The target is a HEAT repeat protein from Actinoallomurus bryophytorum, or possibly one domain of it: MRAEAVRAVRRLGGSLTQIVGMLADPAPVVVRAVNAALRTEPSAVPVAQLWELLAADSPAHVRLGAYERLRTSDTWTRVHVDLHLLAAHDVELGHRAHADLTAWLQGGAATTYRKPSPEAL

The starting design is a 76-residue minibinder: MLEFLIKLYEKLPKEPIEEQPTAQEVGKAADDAVKSGEVSIEEIKEAIEEMESMPNPPPIIKFFIKVLKKYVKELQ

The predicted pose of the binder on its target:
Amino acid sequence: MRAEAVRAVRRLGGSLTQIVGMLADPAPVVVRAVNAALRTEPSAVPVAQLWELLAADSPAHVRLGAYERLRTSDTWTRVHVDLHLLAAHDVELGHRAHADLTAWLQGGAATTYRKPSPEAL
Amino acid sequence: MLEFLIKLYEKLPKEPIEEQPTAQEVGKAADDAVKSGEVSIEEIKEAIEEMESMPNPPPIIKFFIKVLKKYVKELQ
Repeated sequence: MRAEAVRAVRRLGGSLTQIVGMLADPAPVVVRAVNAALRTEPSAVPVAQLWELLAADSPAHVRLGAYERLRTSDTWTRVHVDLHLLAAHDVELGHRAHADLTAWLQGGAATTYRKPSPEAL
Repeated sequence: MLEFLIKLYEKLPKEPIEEQPTAQEVGKAADDAVKSGEVSIEEIKEAIEEMESMPNPPPIIKFFIKVLKKYVKELQ
């Protein structure tokens, strides 16, 4: 029911502000629906509000949704949240943070095959 | 590079949560990490080389390269 309401607001062009509070919904399907609706609206939720949802006392599905919004924001916010979770040894999200940074920063550098290039200078 | 970034992050200001650190704050964090013995100058040079080897570094990484190179140069 609430997840269907989120999808209906999006289809009708309604305000995403009305559904932002549902990022803390107790039902995982609702949080996933809100997250999907917000994917195309990166500025709909202030970064500070997302950090509040990431708090250790938040439900795991809420924290995951907040992490996904933070990770897909700007490059500082992405590095910041990943480093925060790594430095904290976060049990729920630390592996995701490590994988994200590895794929983005170290994976590219570590797996780049260098073709021979002329050193003609 | 991840180990260096974590050590640097531990010395960076944590507030305001949404603002990128300034060049001065990054330089101070690097200096704090060196003076505490957690990071050597050689580790900073190695991290710079690793970041420069990225084919398309993100803007935040380009920013770190610039600031950390200036820090190392000023120590000479």

The site is mostly helical and largely nonpolar, taking in target V47, A48 and W51, the stretch from T75 to A87, and a patch around L105. All structures and effects on binding here are a prediction model's estimates, not measurements.

What happens with L2→S + P59→A + I60→T? Binder L2, in helix 1, touches target L101 and Q106. In helix 4, P59 meets target T75, and I60 meets target T75, W76 and V79.

Predicted affinity decreases. S2 has no lasting contact, A59 only grazes target T75, and T60 keeps target V79 while hydrogen-bonding to the W76 backbone. That bond probably cannot repay the lost nonpolar contact.

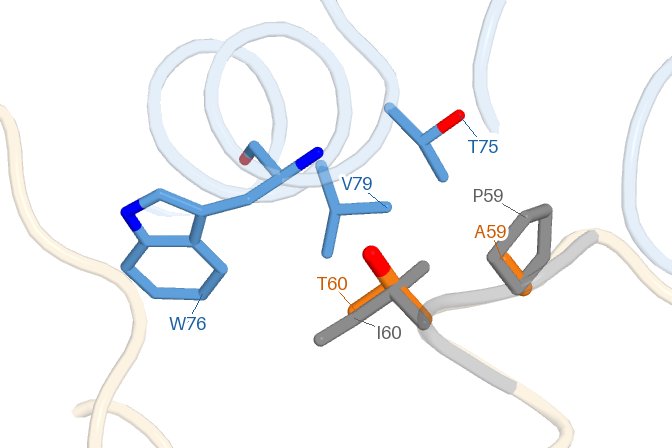
I60→T + P59→A beside target T75, W76 and V79, with old side chains gray, new ones orange and target residues blue. These views use one predicted model apiece and draw its polar contacts as dashes; only those that persist from model to model count as bonds in the text.

How does L5→Y + E18→Y + P58→K fare? L5 rests on target L83, E18 on target V47, and P58 on target T75 and W104.

It underperforms the start in silico. Y5 switches to target L105, Y18 adds target A48, and K58 keeps only target T75. Binder I60 also loses target W76, so the larger side chains may disturb the fit.

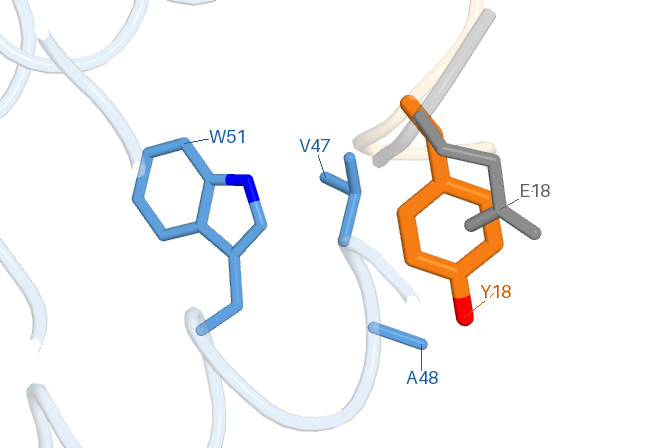
E18→Y beside target V47, A48 and W51.

What about L5→A + I60→K, replacing the leucine on target L83 and the isoleucine on target T75, W76 and V79?

The pair is expected to hurt badly. The binder cannot be placed reliably, leaving its contacts unknown. Shrinking one hydrophobic side chain and charging another could both contribute.

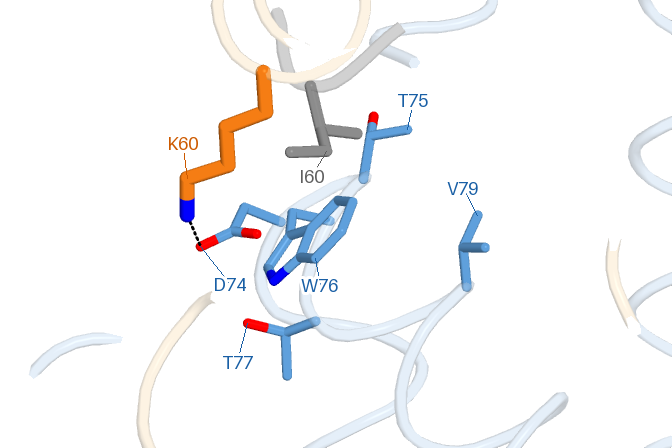
I60→K among target D74, T75, W76, T77 and V79.

What follows from Y9→F + I17→P? Y9, in helix 1, lies against target H80, L83, H84 and A87. Loop residue I17 touches target A48, W51 and H80, and its backbone hydrogen-bonds to that histidine.

This trial is predicted to weaken binding. F9 loses target A87, while P17 keeps the backbone bond but rests only on target W51. Reduced coverage at either position may be responsible.

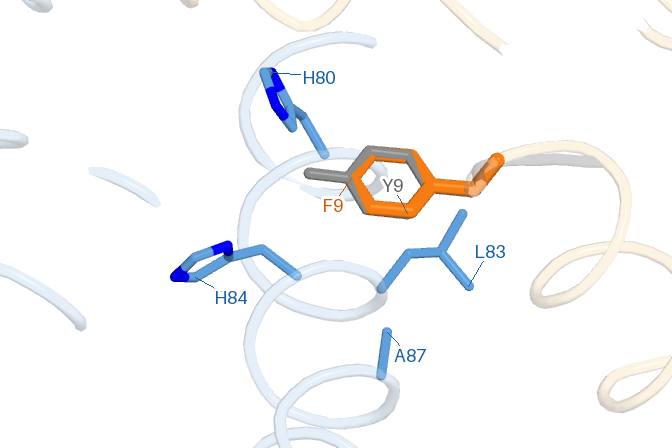
Y9→F beside target H80, L83, H84 and A87, with the old binder laid onto the new pose.

How does Q20→F + P21→I + I60→F compare? All three original residues touch target W76, and I60 also reaches target T75 and V79.

Predicted affinity decreases sharply, and no dependable binding arrangement emerges. Crowding around the tryptophan is plausible, but there are no contacts to confirm it.

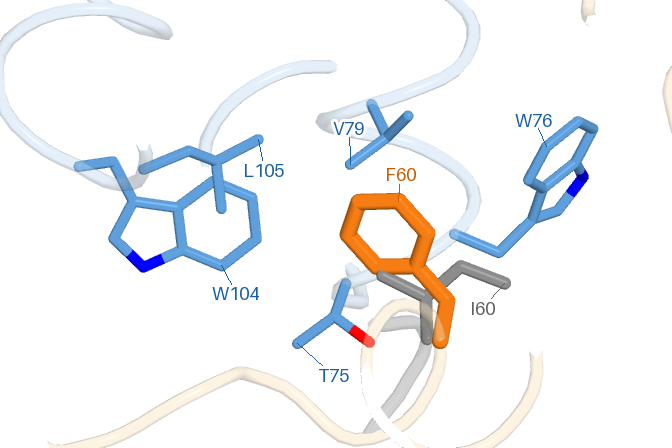
I60→F near target T75, W76, V79, W104 and L105, with the variant laid onto the earlier design's pose.

What does L5→E + E18→I + E19→D do? L5 contacts target L83, E18 contacts target V47, and the E19 backbone hydrogen-bonds to target W76.

It is predicted to weaken binding greatly. D19 keeps its bond, and I18 adds target A48 and a backbone bond to W76, but E5 only brushes target L83 and L105. A carboxylate beside those leucines may outweigh the gains.

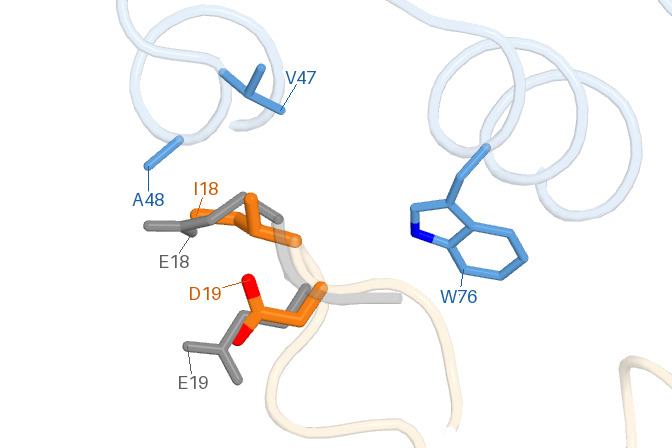
E18→I + E19→D beside target V47, A48 and W76.

And L5→I + I6→A? In helix 1, L5 meets target L83, while I6 covers target L86 and A87.

The variant underperforms in silico. I5 adds target L105, whereas A6 merely skims target L83. Despite new contacts elsewhere, uncovering target L86 and A87 may be the greater cost.

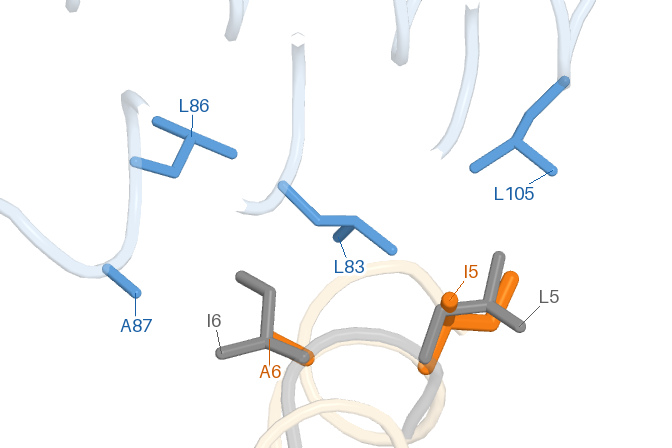
L5→I + I6→A beside target L83, L86, A87 and L105.

What is the effect of M1→V + E18→F? M1 lies on target L105 and Q106, and E18 on target V47.

These substitutions are expected to hurt. F18 spreads across target V47, A48 and W51, but V1 scarcely reaches target L105. Either the lost terminal contact or the bulkier loop could be to blame.

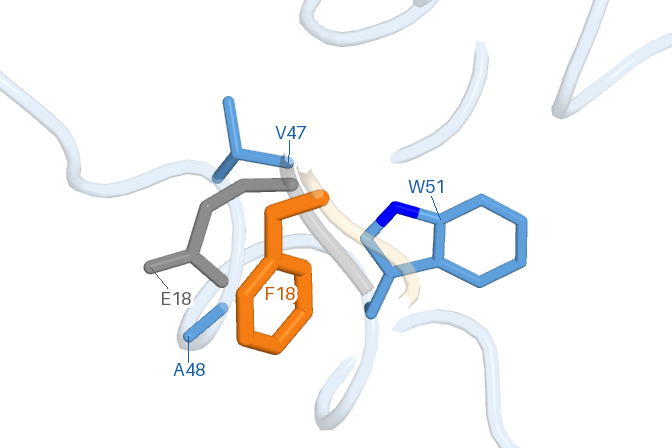
E18→F beside target V47, A48 and W51.

Where does L2→I + Q20→P + M54→L lead? L2 touches target L101 and Q106, while loop residues Q20 and M54 touch target W76 and L105, respectively.

Predicted affinity increases, and this design replaces the start as the running best. I2 sits against target H98, L101 and T102, and P20 and L54 keep their predecessors' partners. New hydrogen bonds join Y9 to target H80 and the I17 backbone to target W76. Isoleucine may fit more snugly and proline may steady the loop, though no substitution is tested alone.

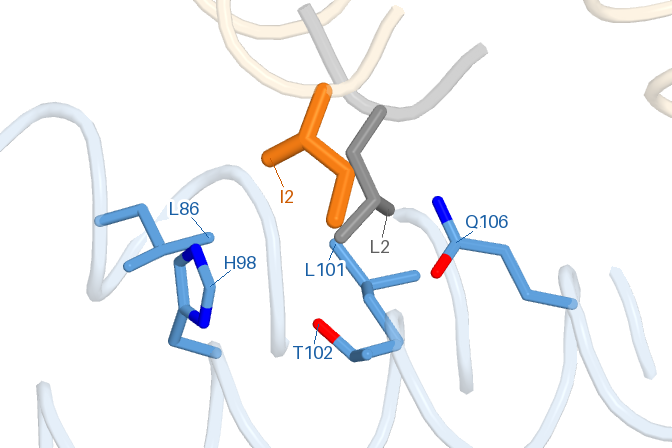
L2→I among target L86, H98, L101, T102 and Q106.

On this background, what does Y9→F + E10→L + P20→Y do? Y9 hydrogen-bonds to target H80 and touches target H80, L83, H84 and A87. E10 grazes target A87, and P20 rests on target W76.

It underperforms the running best by a wide margin in silico. L10 reaches target A87 and Y20 stays on target W76, but F9 loses the hydrogen bond and target A87. Removing the hydroxyl and proline's rigidity may both matter.

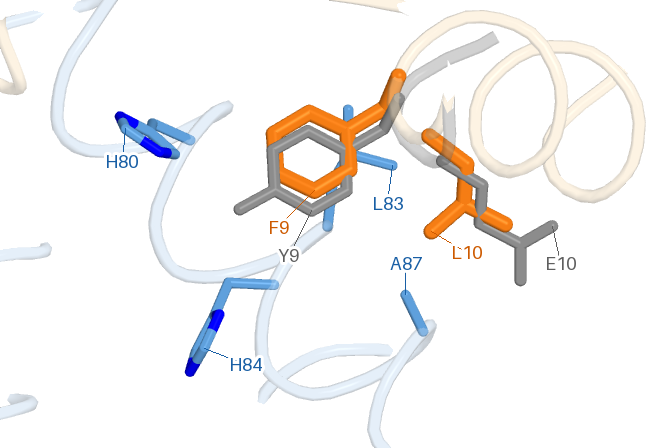
Y9→F + E10→L beside target H80, L83, H84 and A87.

What comes of I6→M + E19→D? I6 covers target L86 and A87, and the E19 backbone bonds to target W76.

Predicted affinity is about unchanged, so the running best stays. M6 adds target L83, and D19 preserves the backbone bond. Meanwhile I17 loses its bond to target H80 and E18 leaves target V47, perhaps cancelling the gain.

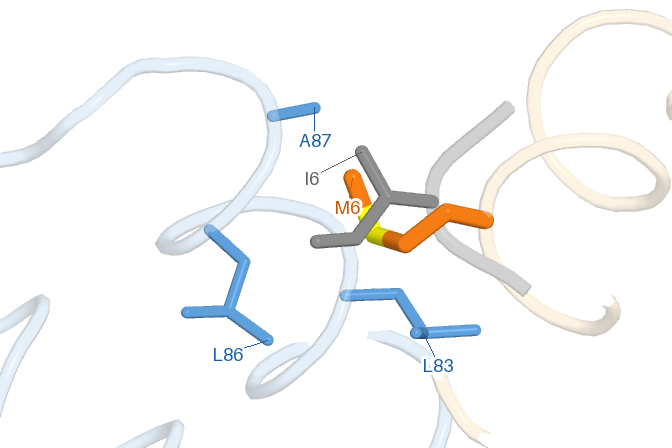
I6→M beside target L83, L86 and A87.

How about L5→N + I6→V + I17→A? L5 touches target L83, and I6 target L86 and A87. I17 lies on target W51 and H80, with backbone bonds to target W76 and H80.

This combination is expected to hurt severely. N5 and V6 retain those partners, but A17 keeps only the bond to target W76. Losing the loop's hydrophobic anchor is a likely cause, and polarity at position 5 may add to it.

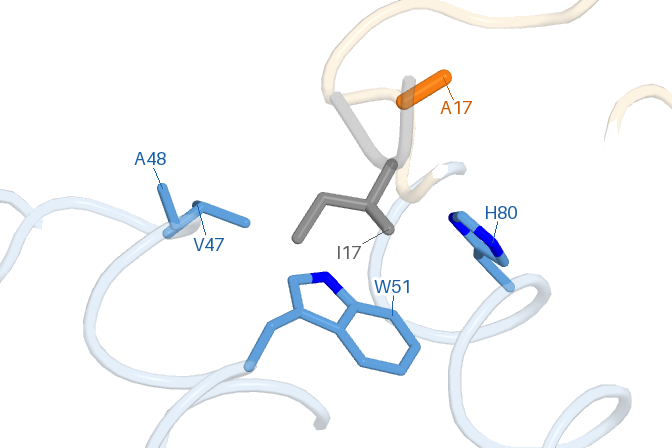
I17→A beside target V47, A48, W51 and H80.

What results from I6→T + E18→N, where I6 meets target L86 and A87, and E18 meets target V47?

The pair is predicted to strengthen binding and is carried into the running best. Both positions keep their partners. Elsewhere, binder I2, E10 and I60 gain target L105, A87 and W104, respectively, while L5 loses target L83 and P58 loses target T75 and L105. The smaller side chains may let the binder settle differently, but the contacts give no clear explanation.

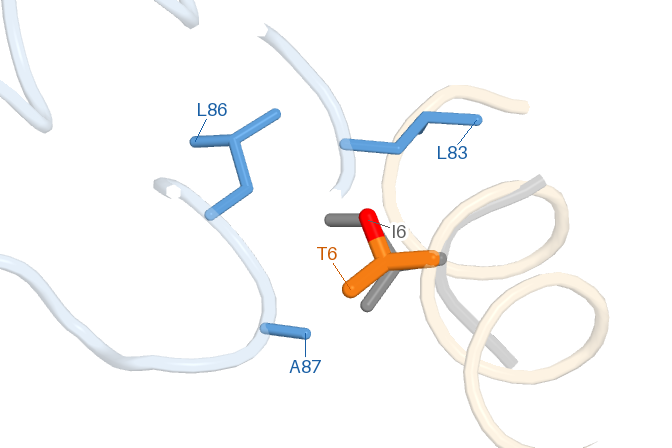
I6→T beside target L83, L86 and A87.

How does T6→N + P20→D + L54→V perform? T6 sits on target L86 and A87, P20 on target W76, and L54 on target L105.

Predicted affinity decreases steeply, and the binder's placement is too uncertain to read contacts. A looser, charged loop and poorer nonpolar packing are possible reasons.

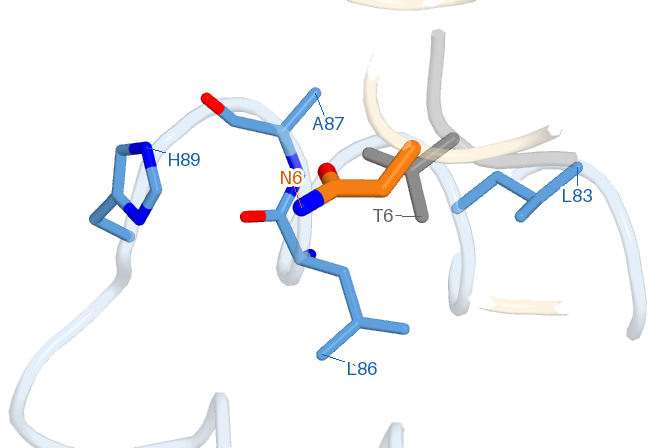
T6→N near target L83, L86, A87 and H89.

What happens with I17→D + P21→Y + F64→Y? I17 spans target V47, A48, W51 and H80, with a backbone bond to the histidine. P21 leans on target W76, which binder F64 only brushes.

The trial is predicted to weaken binding greatly. Both tyrosines meet target W76 much as before, but D17 hardly reaches target H80, and binder N18 loses target V47. A short, charged side chain probably suits this nonpolar patch poorly.

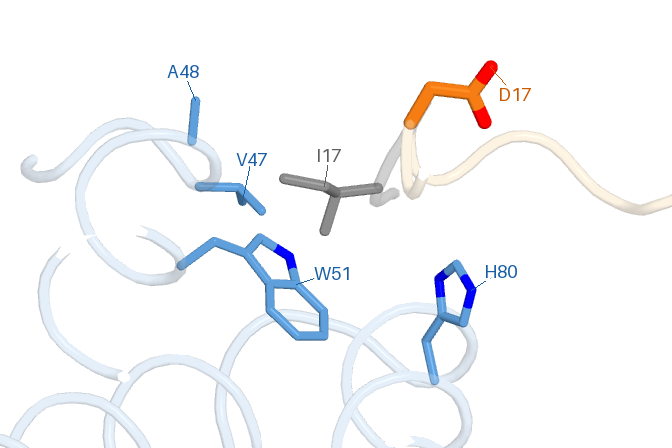
I17→D beside target V47, A48, W51 and H80.

What of A29→G + D32→N, in helix 2, where neither original residue has lasting contact with the target?

It underperforms in silico. The new residues also stay clear of the target, yet the binder shifts. Y9 and E15 gain hydrogen bonds to target H84 and H80, respectively, while I17 leaves target V47, A48 and W51. Glycine may loosen the helix and so alter the interface indirectly.

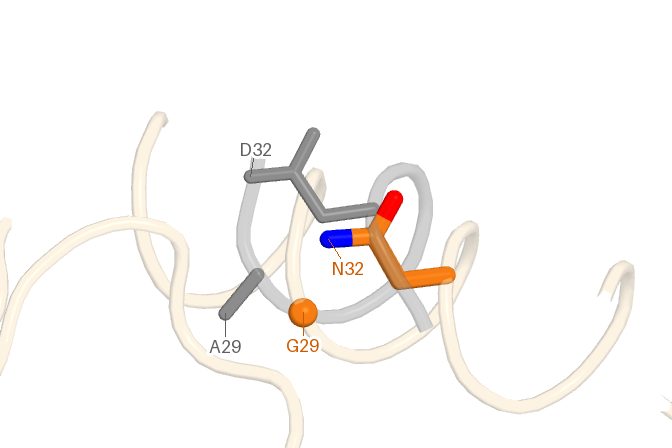
A29→G + D32→N, with no target residue near enough to draw.

The best design overall carries L2→I + I6→T + E18→N + Q20→P + M54→L and far outperforms the start in silico, with a confidently predicted interface: MIEFLTKLYEKLPKEPINEPPTAQEVGKAADDAVKSGEVSIEEIKEAIEEMESLPNPPPIIKFFIKVLKKYVKELQ

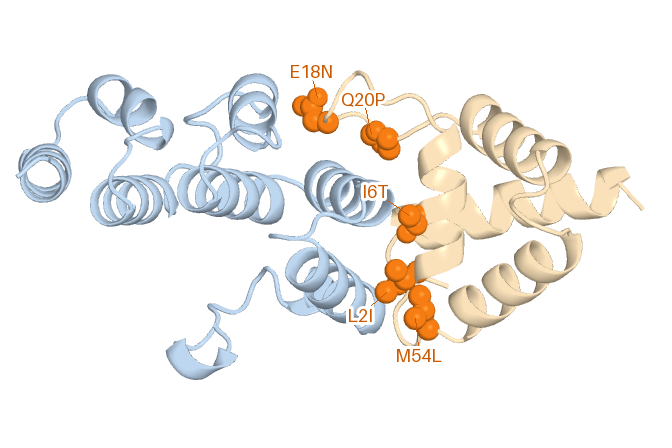
The final complex, with the target pale blue, the binder pale orange and side chains that differ from the start as orange spheres.

The predictions favor a binder that covers this target's nonpolar patches with moderately sized side chains, although every trial combines substitutions, so single-position preferences are inferences. In helix 1, they favor isoleucine at 2 against target H98, L101, T102 and L105, compact threonine at 6 against target L86 and A87, and tyrosine at 9 to hydrogen-bond with target H80.

In the following loop, they favor hydrophobic I17 across target V47, A48, W51 and H80, a small polar residue at 18, and a backbone bond from 19 to target W76, with prolines at 20 and 21 against that ring. Nonpolar M1, L54, P58, I60 and I61 together cover target W104 and L105, with I60 also reaching target W76.

The predictions disfavor designs that shrink or charge I17, remove the Y9 hydroxyl, replace L5 or I60, put a large hydrophobic residue at 18, or place glycine at 29. Extra contacts at one position often fail to raise predicted affinity when packing is lost elsewhere.